# Editing an antibody Fv against a DNA starvation/stationary phase protection protein

Target, the DNA starvation/stationary phase protection protein from Alphaproteobacteria: MTKATVESLKVGFSNTYALYLKTQNYHWNVKGPDFAQLHVFLEGQYQELAETVDDLAERIVTLGGKAPGSFREFQSLMTTNEAPEGSLSALEMIEDLLLSYATTISSLRDVLPHCSENTDAGTEDLISSVIGALEKKAWMLRAHLKQ

Starting Fv, numbered sequentially along each chain: VH: QVQLQQSDAELVKPGASVKISCKASGYTLAGQPSHWVKQKPEQGLEWIGYILPKYELTKYNEKFKGKATLTADKSSSTAYMQLNSLTSEDSAVYFCKMDHFEYWGQGTTLTVSS VL: DIVMTQSQKFMSTSLGNRVSVTCKASQNVGFNVAWFQQKPGQSPKTLIYSAINRASGVPDRFTGSGSGTDFTLTINNVQSEDLAEYFCQQSLFGRLTFGGGTKLEIK

Here is the predicted structure of the unmutated complex.
């Protein structure tokens, strides 16, 4: 069992779960002229994030760890910001999601050195695939922003 | 080990411009927000803004719009802040700060004097 | 703008005592609060992130507590090197605001 790989993976997983919840929150709460498009778009994104969350949790278990599974555990492990309690515009929601994507991707990249140290090709492959998918979702979010 | 190295102290005249740099070593800054913070004695800390180069996102405190311009060079992992139309009120220590693990630069002292 | 208020600008204590520095947010910021230590002539040093998590290398005598609008940095067994100014910071939505600071003096 590689303790450093598991512990860093728990941080990345917890951030991904927080990102999933934030995306779902904004899917519920977005308002304005772009509601119909954004409501469907954000739904597609959190549905994909739910699959990513499951893949990461199951990798933790495969490596002999225990997947975090409570709000208390996520709060102690996550490094991304929570959604604000007040109202946000659609644009502000997109910008806030992009900040969370930056943090989440960075925390997943922090797993990669541990994979190399332990010749853990399975975790390295999963993390690389997850990062690529998250970067695509972030690009699609960024495309909603004006230059 | 992550470090943020800022450019040297500046002594400049009113009306001039200055460009302060903040170089990250130990990781790249393109995928993380780089924040800039102003500190004057007795006035505390003021957030100027951030730049997140990977997503082309820049955000400013309204107080500093027109005063500060944030840019970054992804290839050299260096963030920049340009301050324009300098007055004595701009004399302060300026810090860069990264969100990842809350790293702070050493600070750059700016003195605007006749 | 979210205003962060540190109601005590100065605090005085003795070695070995316990002190609490408080910070109040003008609206609910969840756990999105950090605490910094700044010594004269130095840059800030992160003590606590996410309201309750100790940063790497920070002694166990520093603890953070609170959520929502009310936050506390507690320093147990105060040491001479704890002579510094302490700031809270909120980071909600990537926009930073800072408390006014609390200067800790050690008798």
């Amino acid at each position: 069992m590689t303790k450093a790989t598991v512990e860093s993976l728990k941080v990345g997983f917890s951030n991904t779960y927080a990102l999933y919840l934030k995306t779902q929150n904004y899917h519920w709460n977005v308002k304005g002229p772009d509601f119909a498009q954004l409501h469907v778009f954000l739904e597609g994104q959190y549905q994909e994030l739910a699959e990513t969350v499951d893949d990461l949790a199951e990798r933790i278990v495969t490596l002999g760890g225990k997947a975090p599974g409570s709000f208390r555990e996520f709060q102690s492990l996550m490094t991304t910001n929570e959604a604000p309690e007040g109202s946000l515009s659609a644009l502000e929601m997109i910008e806030d999601l992009l900040l969370s994507y930056a943090t989440t991707i960075s925390s997943l990249r922090d797993v990669l050195p541990h994979c190399s140290e332990n010749t853990d090709a399975g975790t390295e492959d999963l993390i690389s695939s997850v990062i690529g998918a998250l970067e695509k979702k972030a690009w699609m979010l960024r495309a909603h922003l004006k230059q | 080990q992550v470090q943020l190295q800022q450019s040297d102290a500046e002594l400049v005249k009113p009306g001039a411009s200055v460009k302060i740099s903040c170089k990250a070593s130990g990781y790249t800054l393109a995928g993380q927000p780089s924040h800039w913070v102003k500190q004057k004695p007795e006035q505390g800390l003021e957030w100027i803004g951030y730049i997140l180069p990977k997503y082309e996102l820049t955000k400013y405190n309204e107080k500093f719009k027109g005063k500060a311009t944030l840019t970054a060079d992804k290839s050299s992992s260096t963030a920049y802040m340009q301050l324009n139309s300098l007055t004595s009120e701009d004399s302060a220590v300026y810090f860069c700060k990264m969100d990842h693990f809350e790293y702070w630069g050493q600070g750059t002292t700016l003195t605007v004097s006749s | 703008d979210i205003v962060m208020t540190q109601s005590q600008k100065f605090m005085s204590t003795s070695l070995g005592n316990r002190v609490s520095v408080t910070c109040k947010a003008s609206q609910n910021v969840g756990f999105n609060v950090a605490w910094f230590q700044q010594k004269p002539g130095q840059s800030p040093k992160t003590l606590i992130y996410s309201a309750i998590n100790r940063a790497s290398g920070v002694p166990d005598r520093f603890t953070g507590s609170g959520s929502g609008t009310d936050f506390t940095l507690t320093i147990n067994n105060v040491q001479s090197e704890d002579l510094a100014e302490y700031f809270c910071q909120q980071s909600l939505f990537g926009r930073l605001t800072f408390g006014g600071g609390t200067k800790l003096e050690i008798k």

All structures and binding effects here are computed, not measured.

## Candidate 1

What does VL Ile52Thr, in CDR-L2, do to the starting baseline?

Prediction: Computed binding is about the same. Isoleucine makes no lasting contact, and the polar threonine only grazes target Gln75. VL Phe31 loses its backbone hydrogen bond to target Glu82, at no apparent net cost. The baseline stays.

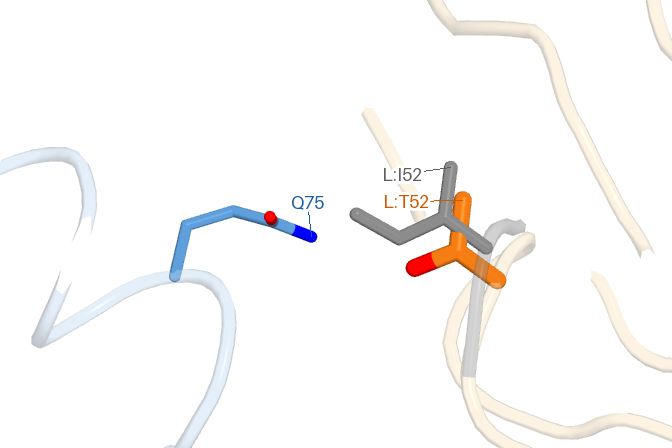
VL Ile52Thr near target Gln75, with the old side chain gray, the new one orange and target residues blue. These views use one predicted model apiece and draw its polar contacts as dashes; some don't hold up in repeat predictions, and the text doesn't count them.

## Candidate 2

How does VL Asn32Ser, in CDR-L1, fare?

Prediction: Computed binding goes up. Asparagine lies against target loop residue Asn81 and hydrogen-bonds to the backbone of target Glu82. Serine keeps the packing but bonds to Asn81 instead, while VL Phe31 also loses its Glu82 bond. A short hydroxyl side chain probably fits this loop better. This becomes the baseline.

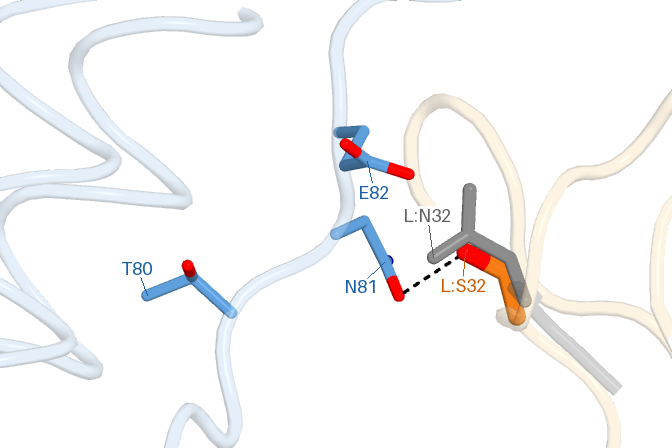
VL Asn32Ser beside target Thr80, Asn81 and Glu82.

## Candidate 3

What follows from VH Pro33Ile, in CDR-H1?

Prediction: The candidate is a better predicted binder. Proline scarcely reaches Leu99 on a target helix, whereas isoleucine packs against it, likely burying more hydrophobic surface. The edit joins the baseline.

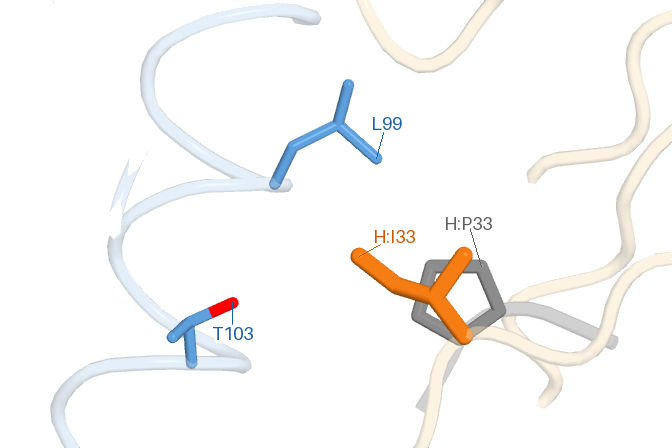
VH Pro33Ile with target Leu99 and Thr103.

## Candidate 4

How does VL Phe93Leu change things in CDR-L3?

Prediction: Predicted binding is stronger. Phenylalanine rests against the acidic target residues Glu92 and Asp96. Leucine keeps Asp96 but trades Glu92 for target Pro84 and Leu88, nonpolar partners that plausibly suit it better. This edit is carried forward too.

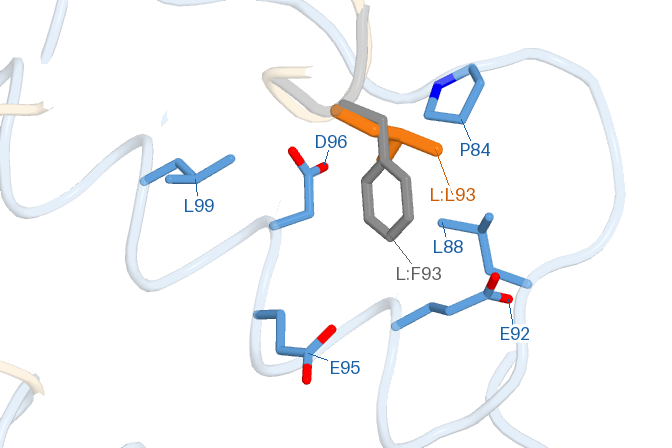
VL Phe93Leu among target Pro84, Leu88, Glu92 and Asp96.

## Candidate 5

What happens with VL Asn53Ser, in CDR-L2?

Prediction: Computed binding holds level. Asparagine packs against target Ser76 and hydrogen-bonds to its backbone, while the shorter serine only brushes it. That bond seems to contribute little, and the baseline keeps asparagine.

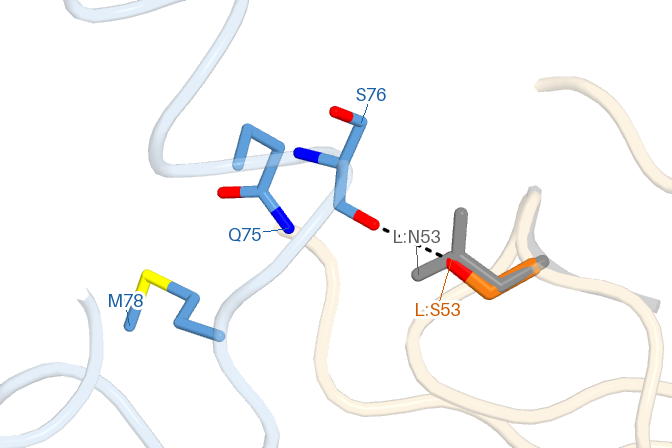
VL Asn53Ser near target Gln75, Ser76 and Met78.

## Candidate 6

What is the effect of VH Leu57Thr, in CDR-H2?

Prediction: Computed binding goes down. Leucine lies against target Glu95, but threonine manages only a faint contact with target Leu145. VL Leu92 also comes away from target Pro84. Threonine is probably too short and polar to replace leucine's packing, and the edit is dropped.

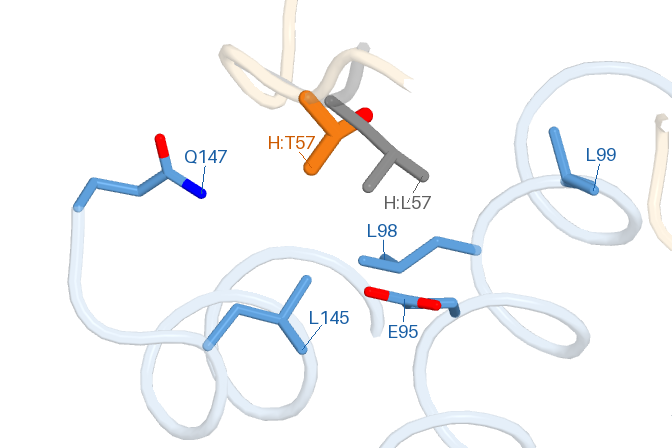
VH Leu57Thr with target Glu95, Leu98, Leu99 and Leu145.

## Candidate 7

Where does VH Gly31Glu, in CDR-H1, lead?

Prediction: Predicted binding is essentially unchanged. Glycine just skims target Ala102 and Ser106. Glutamate forms a salt bridge with target Arg109 but also sits near target Glu135, so attraction and repulsion may cancel. New packing of VL Ile52 on target Ser76 does not tip the balance. Glycine stays.

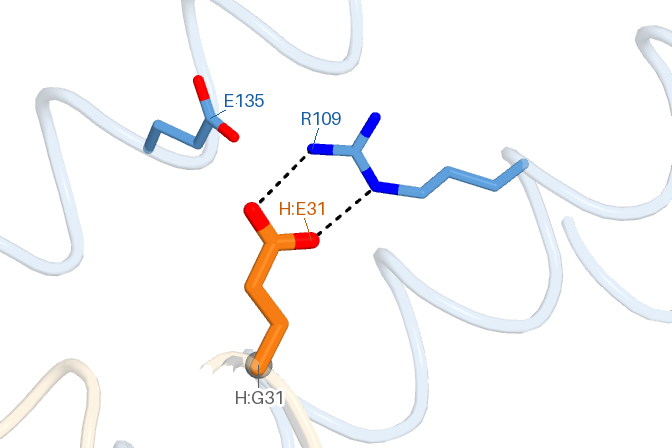
VH Gly31Glu beside target Arg109 and Glu135.

## Candidate 8

How does VL Ser32Glu compare with the baseline?

Prediction: It is a poorer predicted binder. Glutamate, like the original asparagine, packs against target Asn81 and bonds to the backbone of target Glu82. The hydrogen bonds to Asn81 from both VL Ser32 and VL Ser91 disappear.

Elsewhere, VH Tyr27 gains a hydrogen bond to target Asp110 and VH Tyr55 packs against target Ala102, without making up the loss. Bonding to Asn81 appears to matter more, so serine is retained.

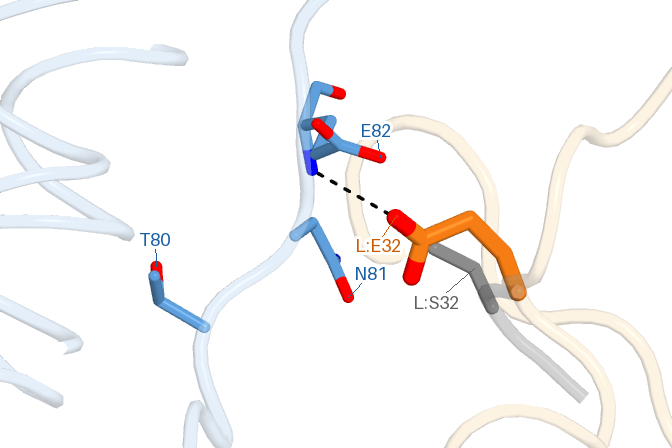
VL Ser32Glu next to target Thr80, Asn81 and Glu82.

## Candidate 9

What does the charge reversal VH Lys54Glu do in CDR-H2?

Prediction: Computed binding stays much the same. Lysine packs and forms a salt bridge with target Glu135, but lies near the positive target Arg109. Glutamate loses the bridge and faces Glu135's like charge, while VH Tyr55 gains contact with target Ala102. Perhaps neither charge fully suits this mixed patch. The baseline keeps lysine.

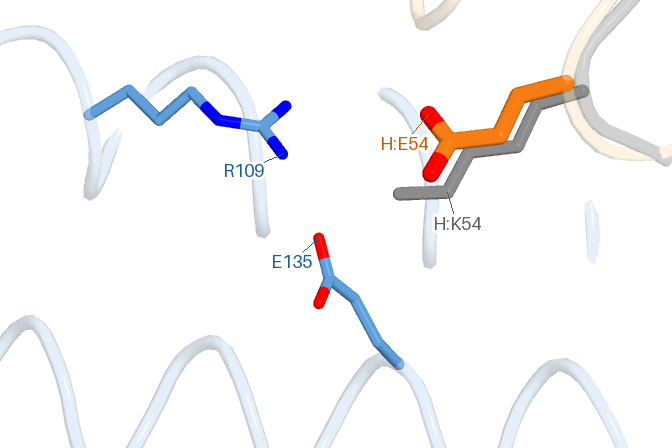
VH Lys54Glu near target Arg109 and Glu135.

## Candidate 10

What comes of VL Phe31Tyr, in CDR-L1?

Prediction: Predicted binding is neither stronger nor weaker. Both rings rest against target Gln75, and the added hydroxyl finds no steady hydrogen-bond partner on the target. Phenylalanine remains.

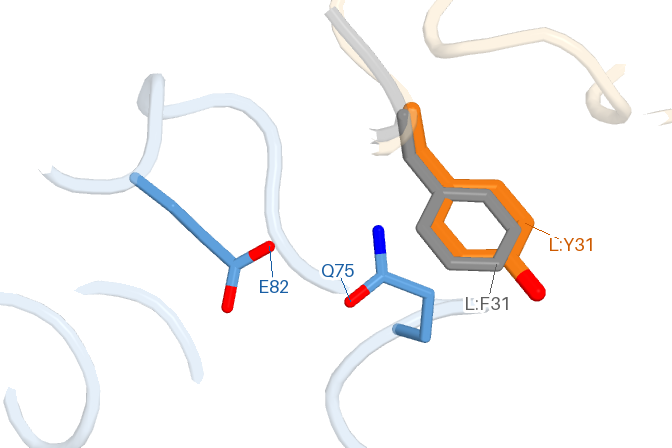
VL Phe31Tyr with target Gln75 and Glu82.

## Candidate 11

How does VH Leu52Ile, in CDR-H2, perform?

Prediction: It is a comparable predicted binder. Leucine packs against target Ala102, while isoleucine, branching nearer the backbone, only grazes target Leu98, Leu99 and Ala102. VH Tyr55 picks up Ala102, possibly compensating. VH Lys54 loses its packing on target Glu135 and VH Glu56 its salt bridge to target Arg142, with no evident penalty. The baseline stands.

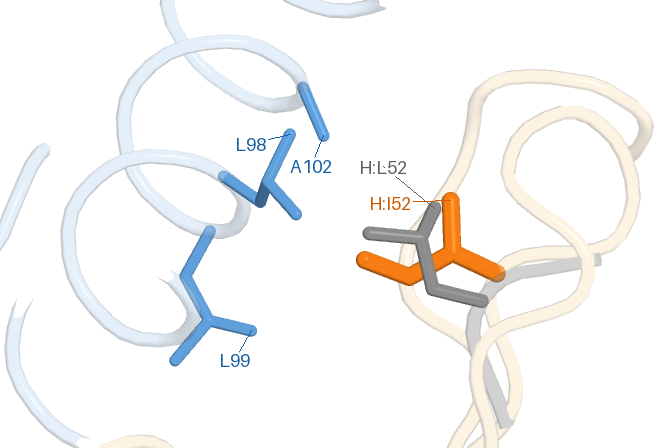
VH Leu52Ile facing target Leu98, Leu99 and Ala102.

## Candidate 12

What happens when VL Phe31Leu removes the ring?

Prediction: Computed binding hardly moves. Leucine packs against target Gln75 as phenylalanine and tyrosine do, and VL Ile52 gains contact with target Ser76. Nonpolar bulk seems sufficient here, aromatic or not. The edit is not adopted.

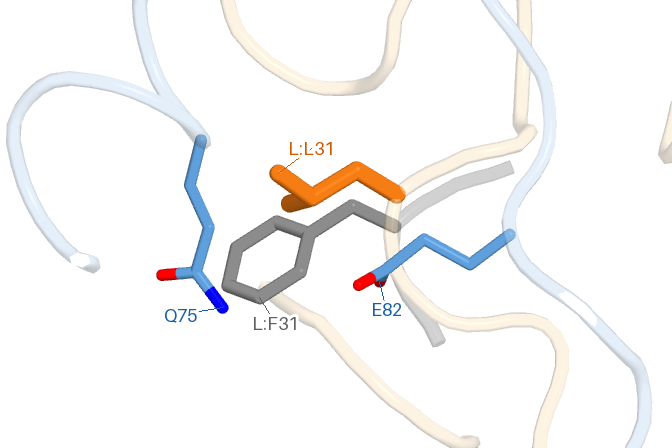
VL Phe31Leu beside target Gln75 and Glu82.

## Candidate 13

What does VH Tyr50Asn do in CDR-H2?

Prediction: Predicted binding is weaker. Tyrosine covers target Leu99, but the small, polar asparagine makes no lasting target contact. VH Leu57 also loses its packing on target Glu95, and VL Asn53 its bond to target Ser76. Uncovering hydrophobic Leu99 is a likely cause, and tyrosine stays.

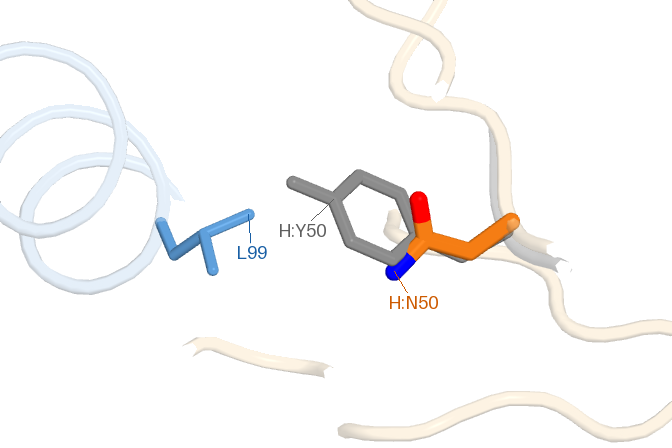
VH Tyr50Asn near target Leu99.

## Candidate 14

How does VH Tyr50Ile fare at the same position?

Prediction: Computed binding is on a par with the baseline. Isoleucine preserves the packing against target Leu99, and VH Leu57 now joins in. Taken with the asparagine result, this suggests that hydrophobic contact counts more than the ring itself. The baseline is unchanged.

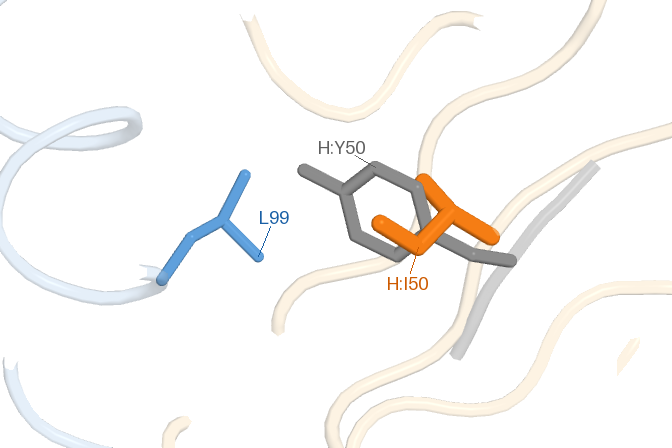
VH Tyr50Ile with target Leu99.

## Candidate 15

What results from the framework edit VL Tyr49Trp?

Prediction: Predicted binding remains similar. Either ring lies against target loop residue Thr79, so the larger one seems to add little. VL Asn53 shifts its hydrogen bond from the backbone of target Ser76 to that of target Gln75, and VH Tyr55 gains packing on target Ala102. Tyrosine is kept.

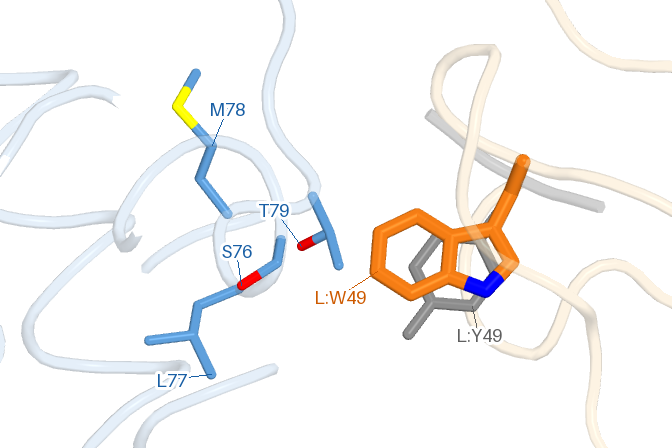
VL Tyr49Trp along target Ser76, Leu77, Met78 and Thr79.

## Candidate 16

What is the effect of VH Glu56Asp, in CDR-H2?

Prediction: Computed binding shows no clear change. The shorter aspartate keeps glutamate's salt bridge to target Arg142 and also packs against it. Either acid appears to serve, and the baseline retains glutamate.

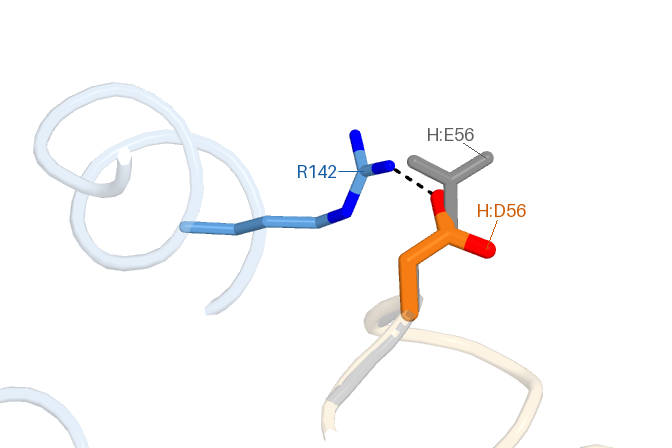
VH Glu56Asp beside target Arg142.

## The best design

Candidate 4, carrying VL Asn32Ser + VH Pro33Ile + VL Phe93Leu, is the best overall. It is a far better predicted binder than the starting Fv, and its interface is modelled with confidence.

Its sequence: VH: QVQLQQSDAELVKPGASVKISCKASGYTLAGQISHWVKQKPEQGLEWIGYILPKYELTKYNEKFKGKATLTADKSSSTAYMQLNSLTSEDSAVYFCKMDHFEYWGQGTTLTVSS VL: DIVMTQSQKFMSTSLGNRVSVTCKASQNVGFSVAWFQQKPGQSPKTLIYSAINRASGVPDRFTGSGSGTDFTLTINNVQSEDLAEYFCQQSLLGRLTFGGGTKLEIK

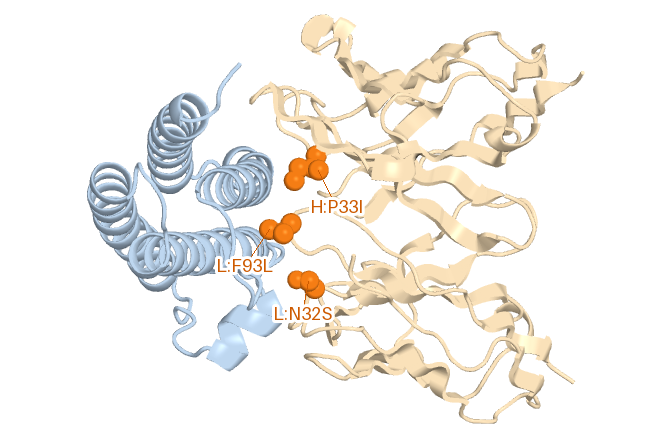
The final complex, with the target pale blue, the binder pale orange and the side chains that differ from the start as orange spheres.

## What this target wants

The predictions favor hydrophobic cover for the target helix bearing Leu99 and Ala102. VH Ile33 packs against both, and VH position 50 needs a side chain able to pack on Leu99, such as tyrosine or isoleucine. Nearby, VH Leu57 lies against target Glu95. Small polar replacements at VH 50 and 57, asparagine and threonine respectively, are best avoided.

At the target loop, the predictions favor serine at VL 32, hydrogen-bonding to target Asn81 alongside VL Ser91, over the longer asparagine or glutamate. At VL 93 they prefer leucine, which reaches target Pro84 and Leu88, to phenylalanine.

The modelled interface also includes salt bridges from VH Lys54, Glu56 and Lys59 to target Glu135, Arg142 and Glu95, respectively. However, adding or reversing a charge beside target Arg109 and Glu135 brings no predicted gain, and the substitutions tried at VL 31, 49, 52 and 53 are tolerated without benefit. The predictions favor snug nonpolar packing and a well-placed short hydrogen-bonding side chain over extra charge.